Interviewer: Which surface does this minibinder cover on its target, the predicted N-acetyltransferase YhbS from Paenibacillus?

The target sequence is: MHLFRELVIEDYEQILDLWRNTAGVVISESDSEPSIRAFLDRNQGLSFVCEDEGQIVGTALCGHDGRRGFLYHVAVKSSYRGQGIGSALVSSCLEQLKQRGILRCQCMVLADNTVGGRYWSAAGWNCRRDVLLYSRDT

The 90-residue starting binder is: MKKMRESFLLYLMFINEKGEAVLATLRRNGKKVTIEVYKGPPEKIGKLKKPSKDAKKYAKEMKKKFKKEIKKNSKKFSKEELELLLKALK

Designer: It covers the target's N-terminal strand and a neighboring loop and helix. The binder's first strand pairs with that strand through backbone hydrogen bonds, from Y11 to target F4 and from M13 to target H2. All structures and binding changes here are computed predictions, not measurements. Each candidate is built from and compared with the reference, the best design so far.

Interviewer: What does the replacement E69K do in the binder's first helix?

Designer: E69 rests against target L3. With lysine, predicted binding is weaker. The candidate cannot be placed reliably, so the structural effect of reversing the charge is unclear.

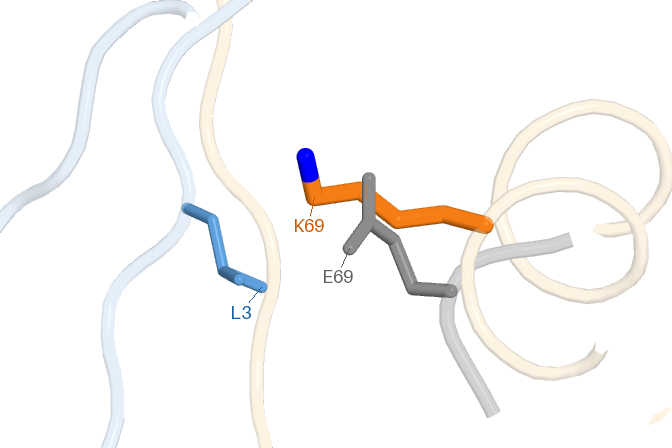
E69K overlaid on the earlier pose near target L3, with the old side chain gray, the new one orange and target residues blue. Here and below, any dashes link polar atoms that lie close in one sampled model; the description keeps to bonds found in a majority of the models.

Interviewer: And E69D, which keeps the charge beside target L3?

Designer: Predicted affinity decreases, again without a trustworthy pose. Negative charge alone seems insufficient, and glutamate's reach may matter too.

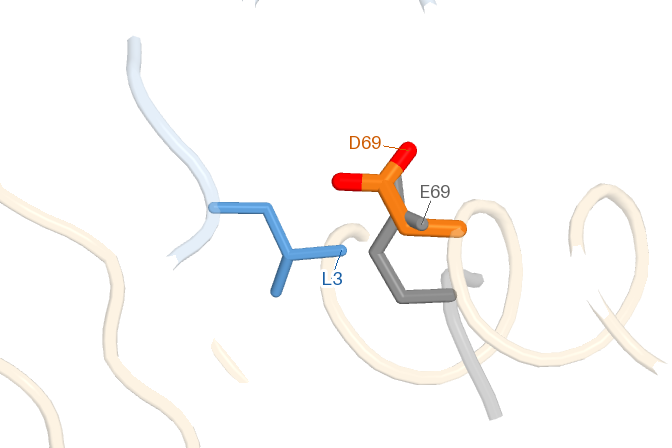
E69D beside target L3.

Interviewer: What about M13F in the first strand?

Designer: Besides pairing with target H2, M13 lies against target F4 and I85. The replacement is predicted to be damaging. Its contacts are uncertain, but a rigid ring may fit less readily than flexible methionine.

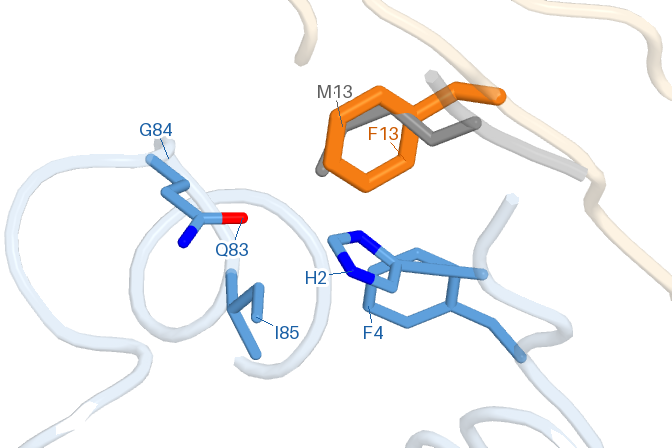
M13F with target H2, F4, Q83, G84 and I85.

Interviewer: Suppose M13F comes with Y11Q and K65E?

Designer: Beyond those M13 contacts, Y11 touches target F4 and hydrogen-bonds to target S92, while K65 in the first helix meets target M1. The result is a predicted loss. There is no dependable pose, and although M13F is unfavorable alone, the others may contribute.

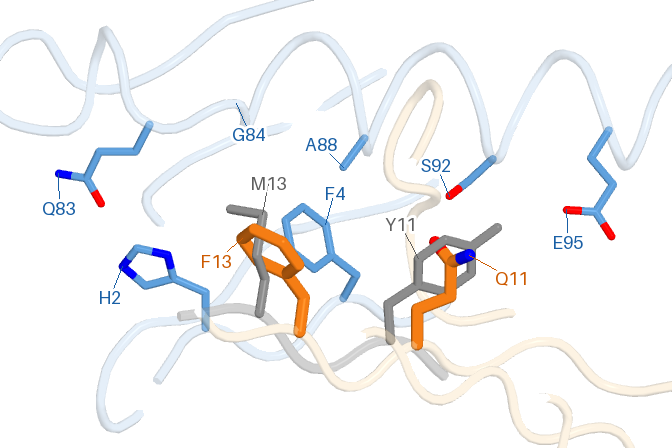
M13F and Y11Q overlaid on the earlier pose, near target H2, F4, Q83 and S92.

Interviewer: How do Y11R, F14Y and E36S fare together?

Designer: Y11 contacts target F4 and S92, F14 leans on target M1, and E36, in the third strand, has no steady partner. Predicted affinity is about unchanged, so the starting design remains the reference. In a shifted pose, R11 adds hydrogen bonds to target A88 and S91 and a salt bridge to target E95, while Y14 lets go of target M1. Gains and losses may cancel.

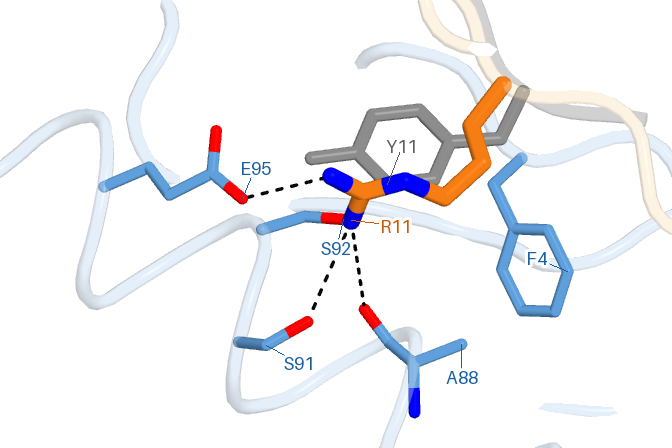
Y11R with target F4, A88, S91, S92 and E95.

Interviewer: What happens with F14V alone?

Designer: This removes the first-strand ring lying against target M1, and predicted binding weakens. The complex is too uncertain to read, though valine may be too short to cover the methionine.

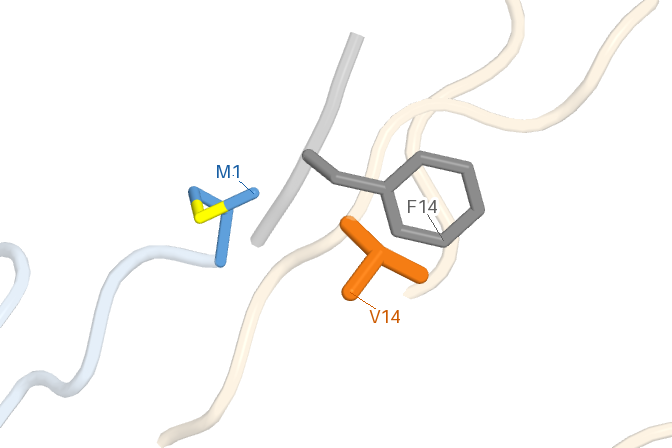
F14V beside target M1.

Interviewer: What about S7N, I35L and P42L?

Designer: S7 in the first strand grazes target Q96, I35 in the third makes no lasting contact, and P42 in a loop touches target Q83. Predicted affinity increases greatly, and this candidate becomes the reference. L42 reaches target Q83 and G84, N7 only brushes target Q96 and Q99, and L35 still has no partner. Leucine may cover the target loop better, but no replacement can be credited individually.

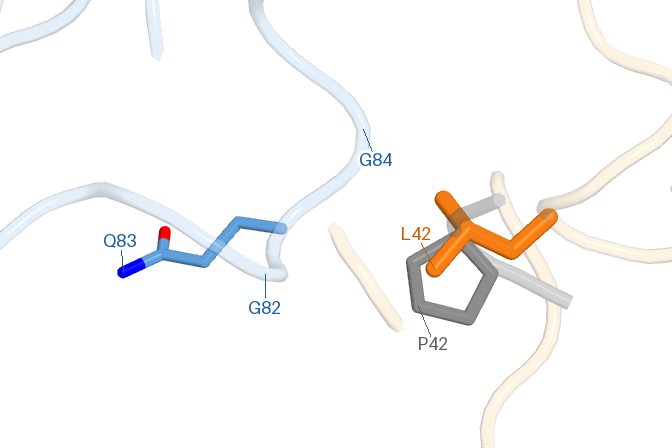
P42L with target G82, Q83 and G84.

Interviewer: From there, what do L9A, L42E and E61I do?

Designer: L9 in the first strand sits against target F48 and S92, L42 covers target Q83 and G84, and helix residue E61 skims target M1. There is a large predicted loss. The binder shifts: A9 takes up backbone pairing with target F4, E42 hardly reaches target G82, and I61 has no stable contact. Y11 loses its hydrogen bonds to the target helix, and M13 its bond to target H2. Removing both leucines may loosen the packing that aligns the strand.

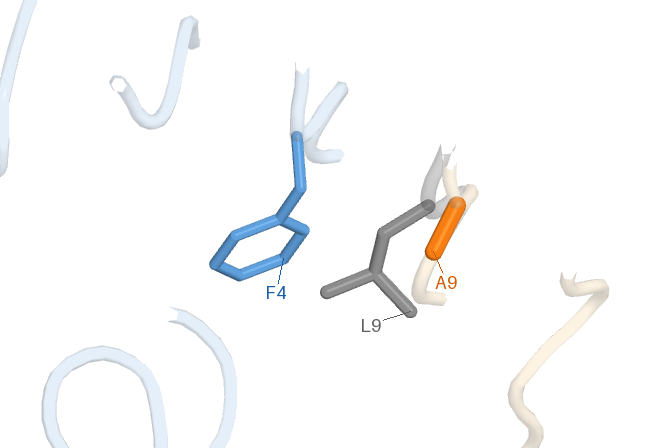
L9A near target F4, with the old binder overlaid on the new pose.

Interviewer: And R27N, in the second strand?

Designer: R27 forms a salt bridge with target E95. Predicted binding is much weaker with asparagine. Short and neutral, it holds no target contact, and the pose moves, separating L9 from target S92 and L10 from target L3, and breaking the bond from M13 to target H2. The salt bridge probably helps position the whole sheet.

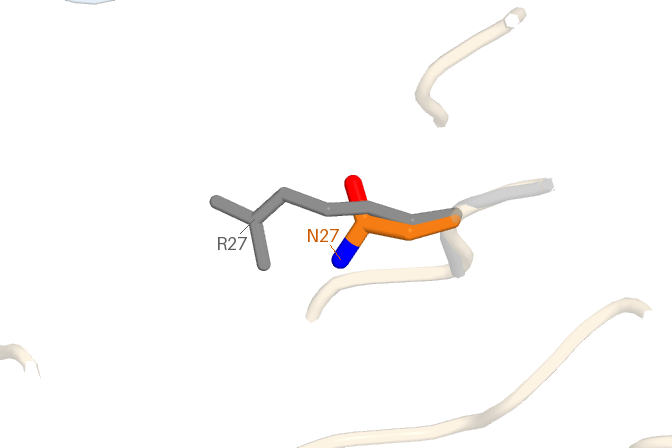
R27N, with the old binder overlaid on the new pose and no target residue near enough to draw.

Interviewer: What does Y11R do by itself?

Designer: In this reference, Y11 lies against target F4 and A88 and hydrogen-bonds to target S92 and the A88 backbone. Arginine is predicted to be advantageous and is carried forward. It keeps those hydrogen bonds and the strand pairing, adding a bond to target S91 and a salt bridge to target E95. Its long stem and polar tip seem to suit this partly polar surface, even though L42 loses touch with target G84, and binder M62 with target M1.

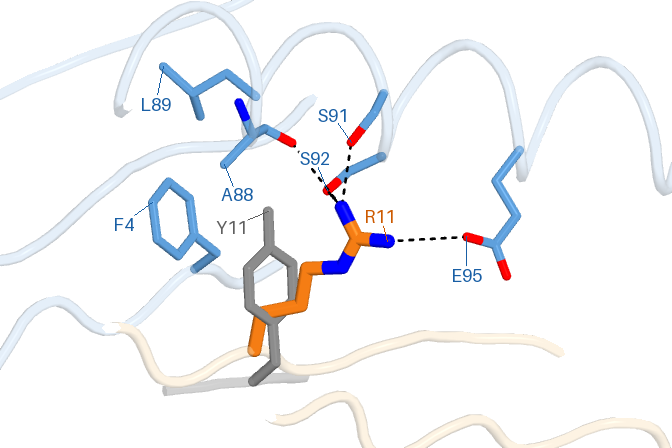
Y11R among target F4, A88, L89, S91, S92 and E95.

Interviewer: How about M13W?

Designer: M13 still nestles against target F4 and I85. Predicted affinity decreases sharply. Tryptophan preserves the backbone pairing but lies against target H2, F4 and Q83, leaving I85, and R11 loses its bond to target A88. Together with M13F, this suggests the site prefers a slender chain to an aromatic ring.

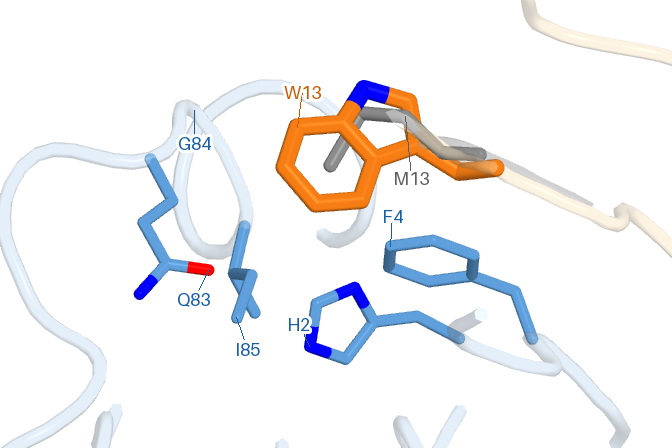
M13W with target H2, F4, Q83, G84 and I85.

Interviewer: And R11K?

Designer: R11 engages target F4, A88, S91, S92 and E95. Lysine is predicted to be tolerated, with little change, and the reference keeps arginine. K11 retains the interactions with target F4, S92 and E95, so the bonds to A88 and S91 appear dispensable.

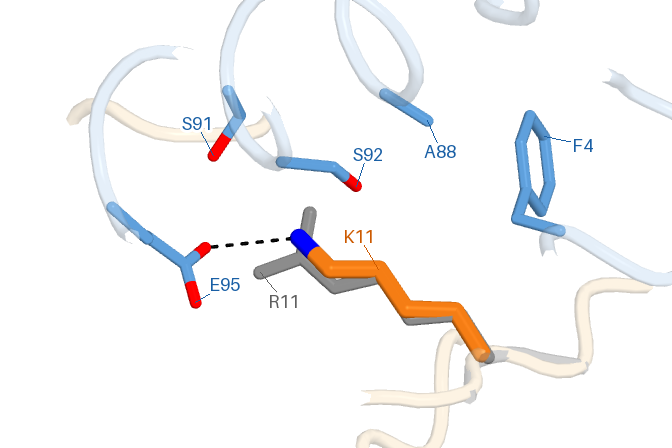
R11K with target F4, A88, S91, S92 and E95.

Interviewer: What comes of combining F14A, L42I and K47Y?

Designer: F14 touches target M1, L42 touches target Q83, and loop residue K47 just brushes target A122 and A123. The combination is predicted to be severely damaging. In a rearranged pose, A14 still meets target M1, I42 disengages and Y47 lands on target H2. Binder L12 and M13 lose target L3 and I85, respectively. Any of these replacements could drive the move.

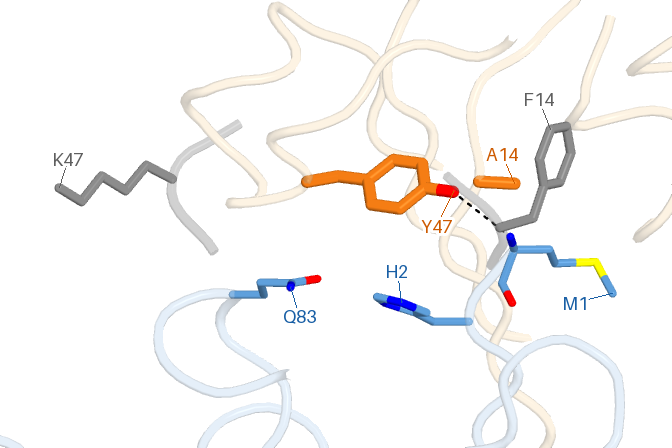
K47Y and F14A near target M1, H2 and Q83, with the old binder overlaid on the new pose.

Interviewer: What about L9A on its own?

Designer: L9 now contacts target F48, S92 and E95. Predicted binding stays about level, and the reference stands. Alanine only grazes target F4, F48 and Q96, so leucine's bulk seems unnecessary. That points toward L42E or E61I in the earlier loss, although the reference has since changed.

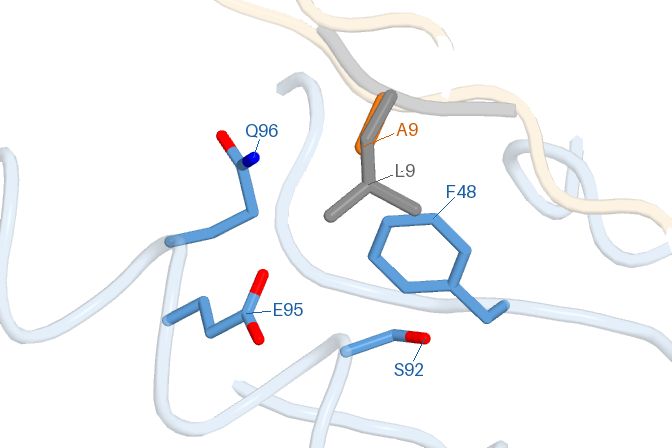
L9A with target F48, S92, E95 and Q96.

Interviewer: What does R11D do?

Designer: It replaces the arginine linking target F4 to the helix around target E95, and gives a predicted loss. D11 keeps target F4 and S92 but none of the other helix bonds, and M13 slips off target I85. A short acid is probably ill suited to the neighborhood of the target's glutamate.

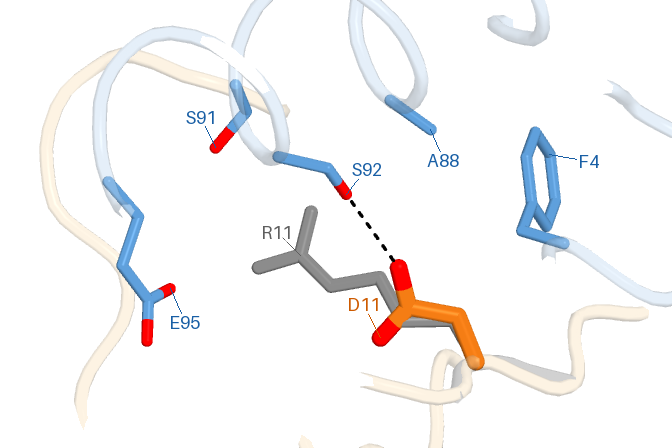
R11D with target F4, A88, S91, S92 and E95.

Interviewer: And M1L, L9Y and I15N together?

Designer: The binder's own M1 has no regular partner, L9 meets target F48, S92 and E95, and first-strand I15 rests on target Q83. Predicted affinity decreases. L1 stays free, Y9 hydrogen-bonds to target E95, and N15 to the target Q83 backbone. Further contacts appear elsewhere, but R11 loses its salt bridge. These contacts offer no clear explanation, though new hydrogen bonds need not repay the cost of displacing water.

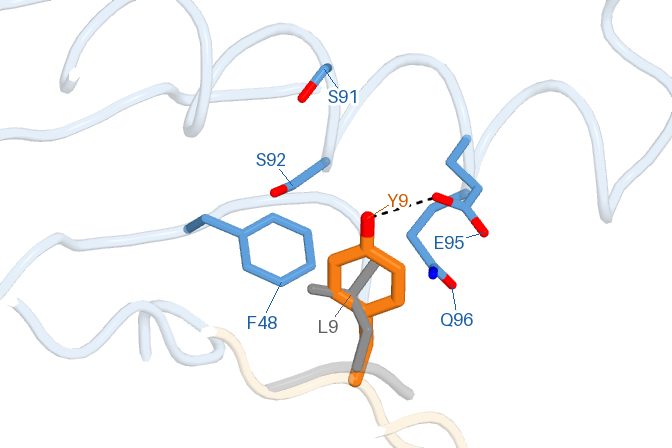
L9Y with target F48, S91, S92, E95 and Q96.

Interviewer: What if position 11 is neutral, with R11Q?

Designer: That gives up the charge R11 pairs with target E95. Predicted affinity holds roughly steady, and arginine stays. Glutamine keeps the pairing and packing with target F4 and the bond to target S92, so this salt bridge seems optional. Aspartate makes those same contacts, which suggests that its charge or shortness is the liability.

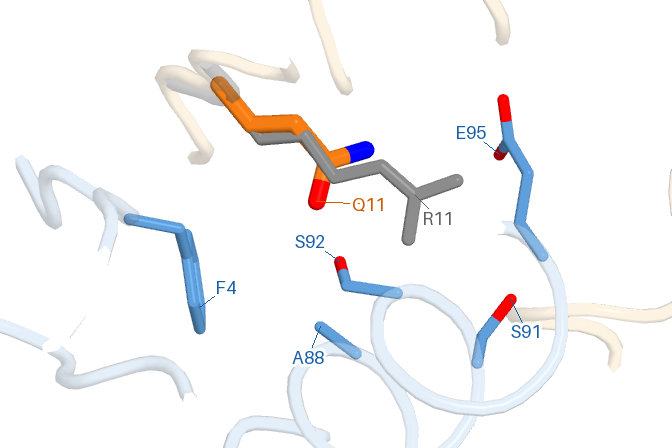
R11Q with target F4, A88, S91, S92 and E95.

Interviewer: How does K65W fare?

Designer: K65 leans on target M1 from the first helix. Predicted binding is stronger, making this candidate the reference. W65 keeps that contact, while binder M62 regains target M1 and E69 regains target L3, although a salt bridge from binder K76 to target E51 disappears. The broad ring probably offers methionine a better nonpolar surface and settles the helix against the target.

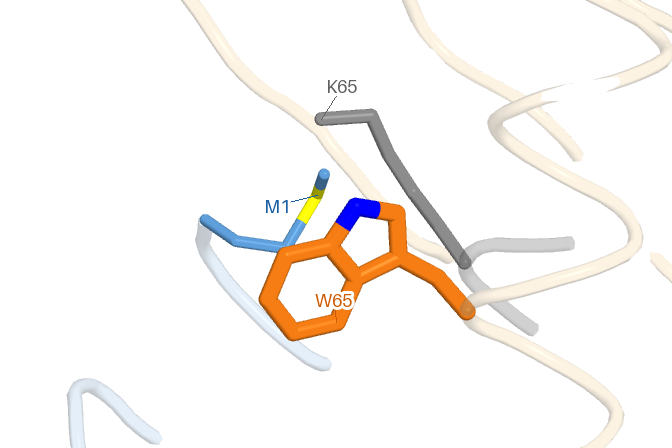
K65W beside target M1.

Interviewer: Which design is best overall?

Designer: The one carrying S7N, Y11R, I35L, P42L and K65W. Its predicted binding is much stronger than the starting design's, and its interface is modelled with confidence.

Its sequence is: MKKMRENFLLRLMFINEKGEAVLATLRRNGKKVTLEVYKGPLEKIGKLKKPSKDAKKYAKEMKKWFKKEIKKNSKKFSKEELELLLKALK

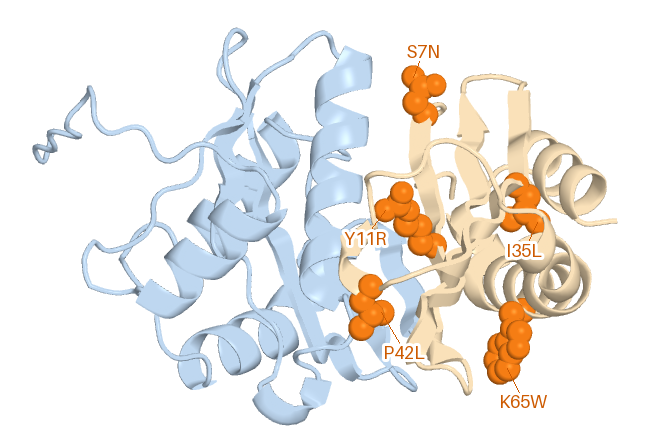
The whole final complex, with the target pale blue, the binder pale orange and side chains that differ from the start as orange spheres.

Interviewer: So what does this target want from a binder?

Designer: The predictions favor a strand paired with target H2 and F4 through binder positions 13 and 11, supported by R27 bridging to target E95. At 13, they favor flexible methionine against target F4 and I85. At 11, they favor a long polar side chain reaching target S92, with arginine, lysine and glutamine performing similarly.

Around target M1 and L3, they favor the rings of binder F14 and W65, along with E69. Leucine at 42 beside target Q83 looks useful, although it is never varied alone, and position 9 tolerates alanine. They argue against aromatics at 13, aspartate at 11, valine at 14, lysine or aspartate at 69, and giving up the salt bridge at 27.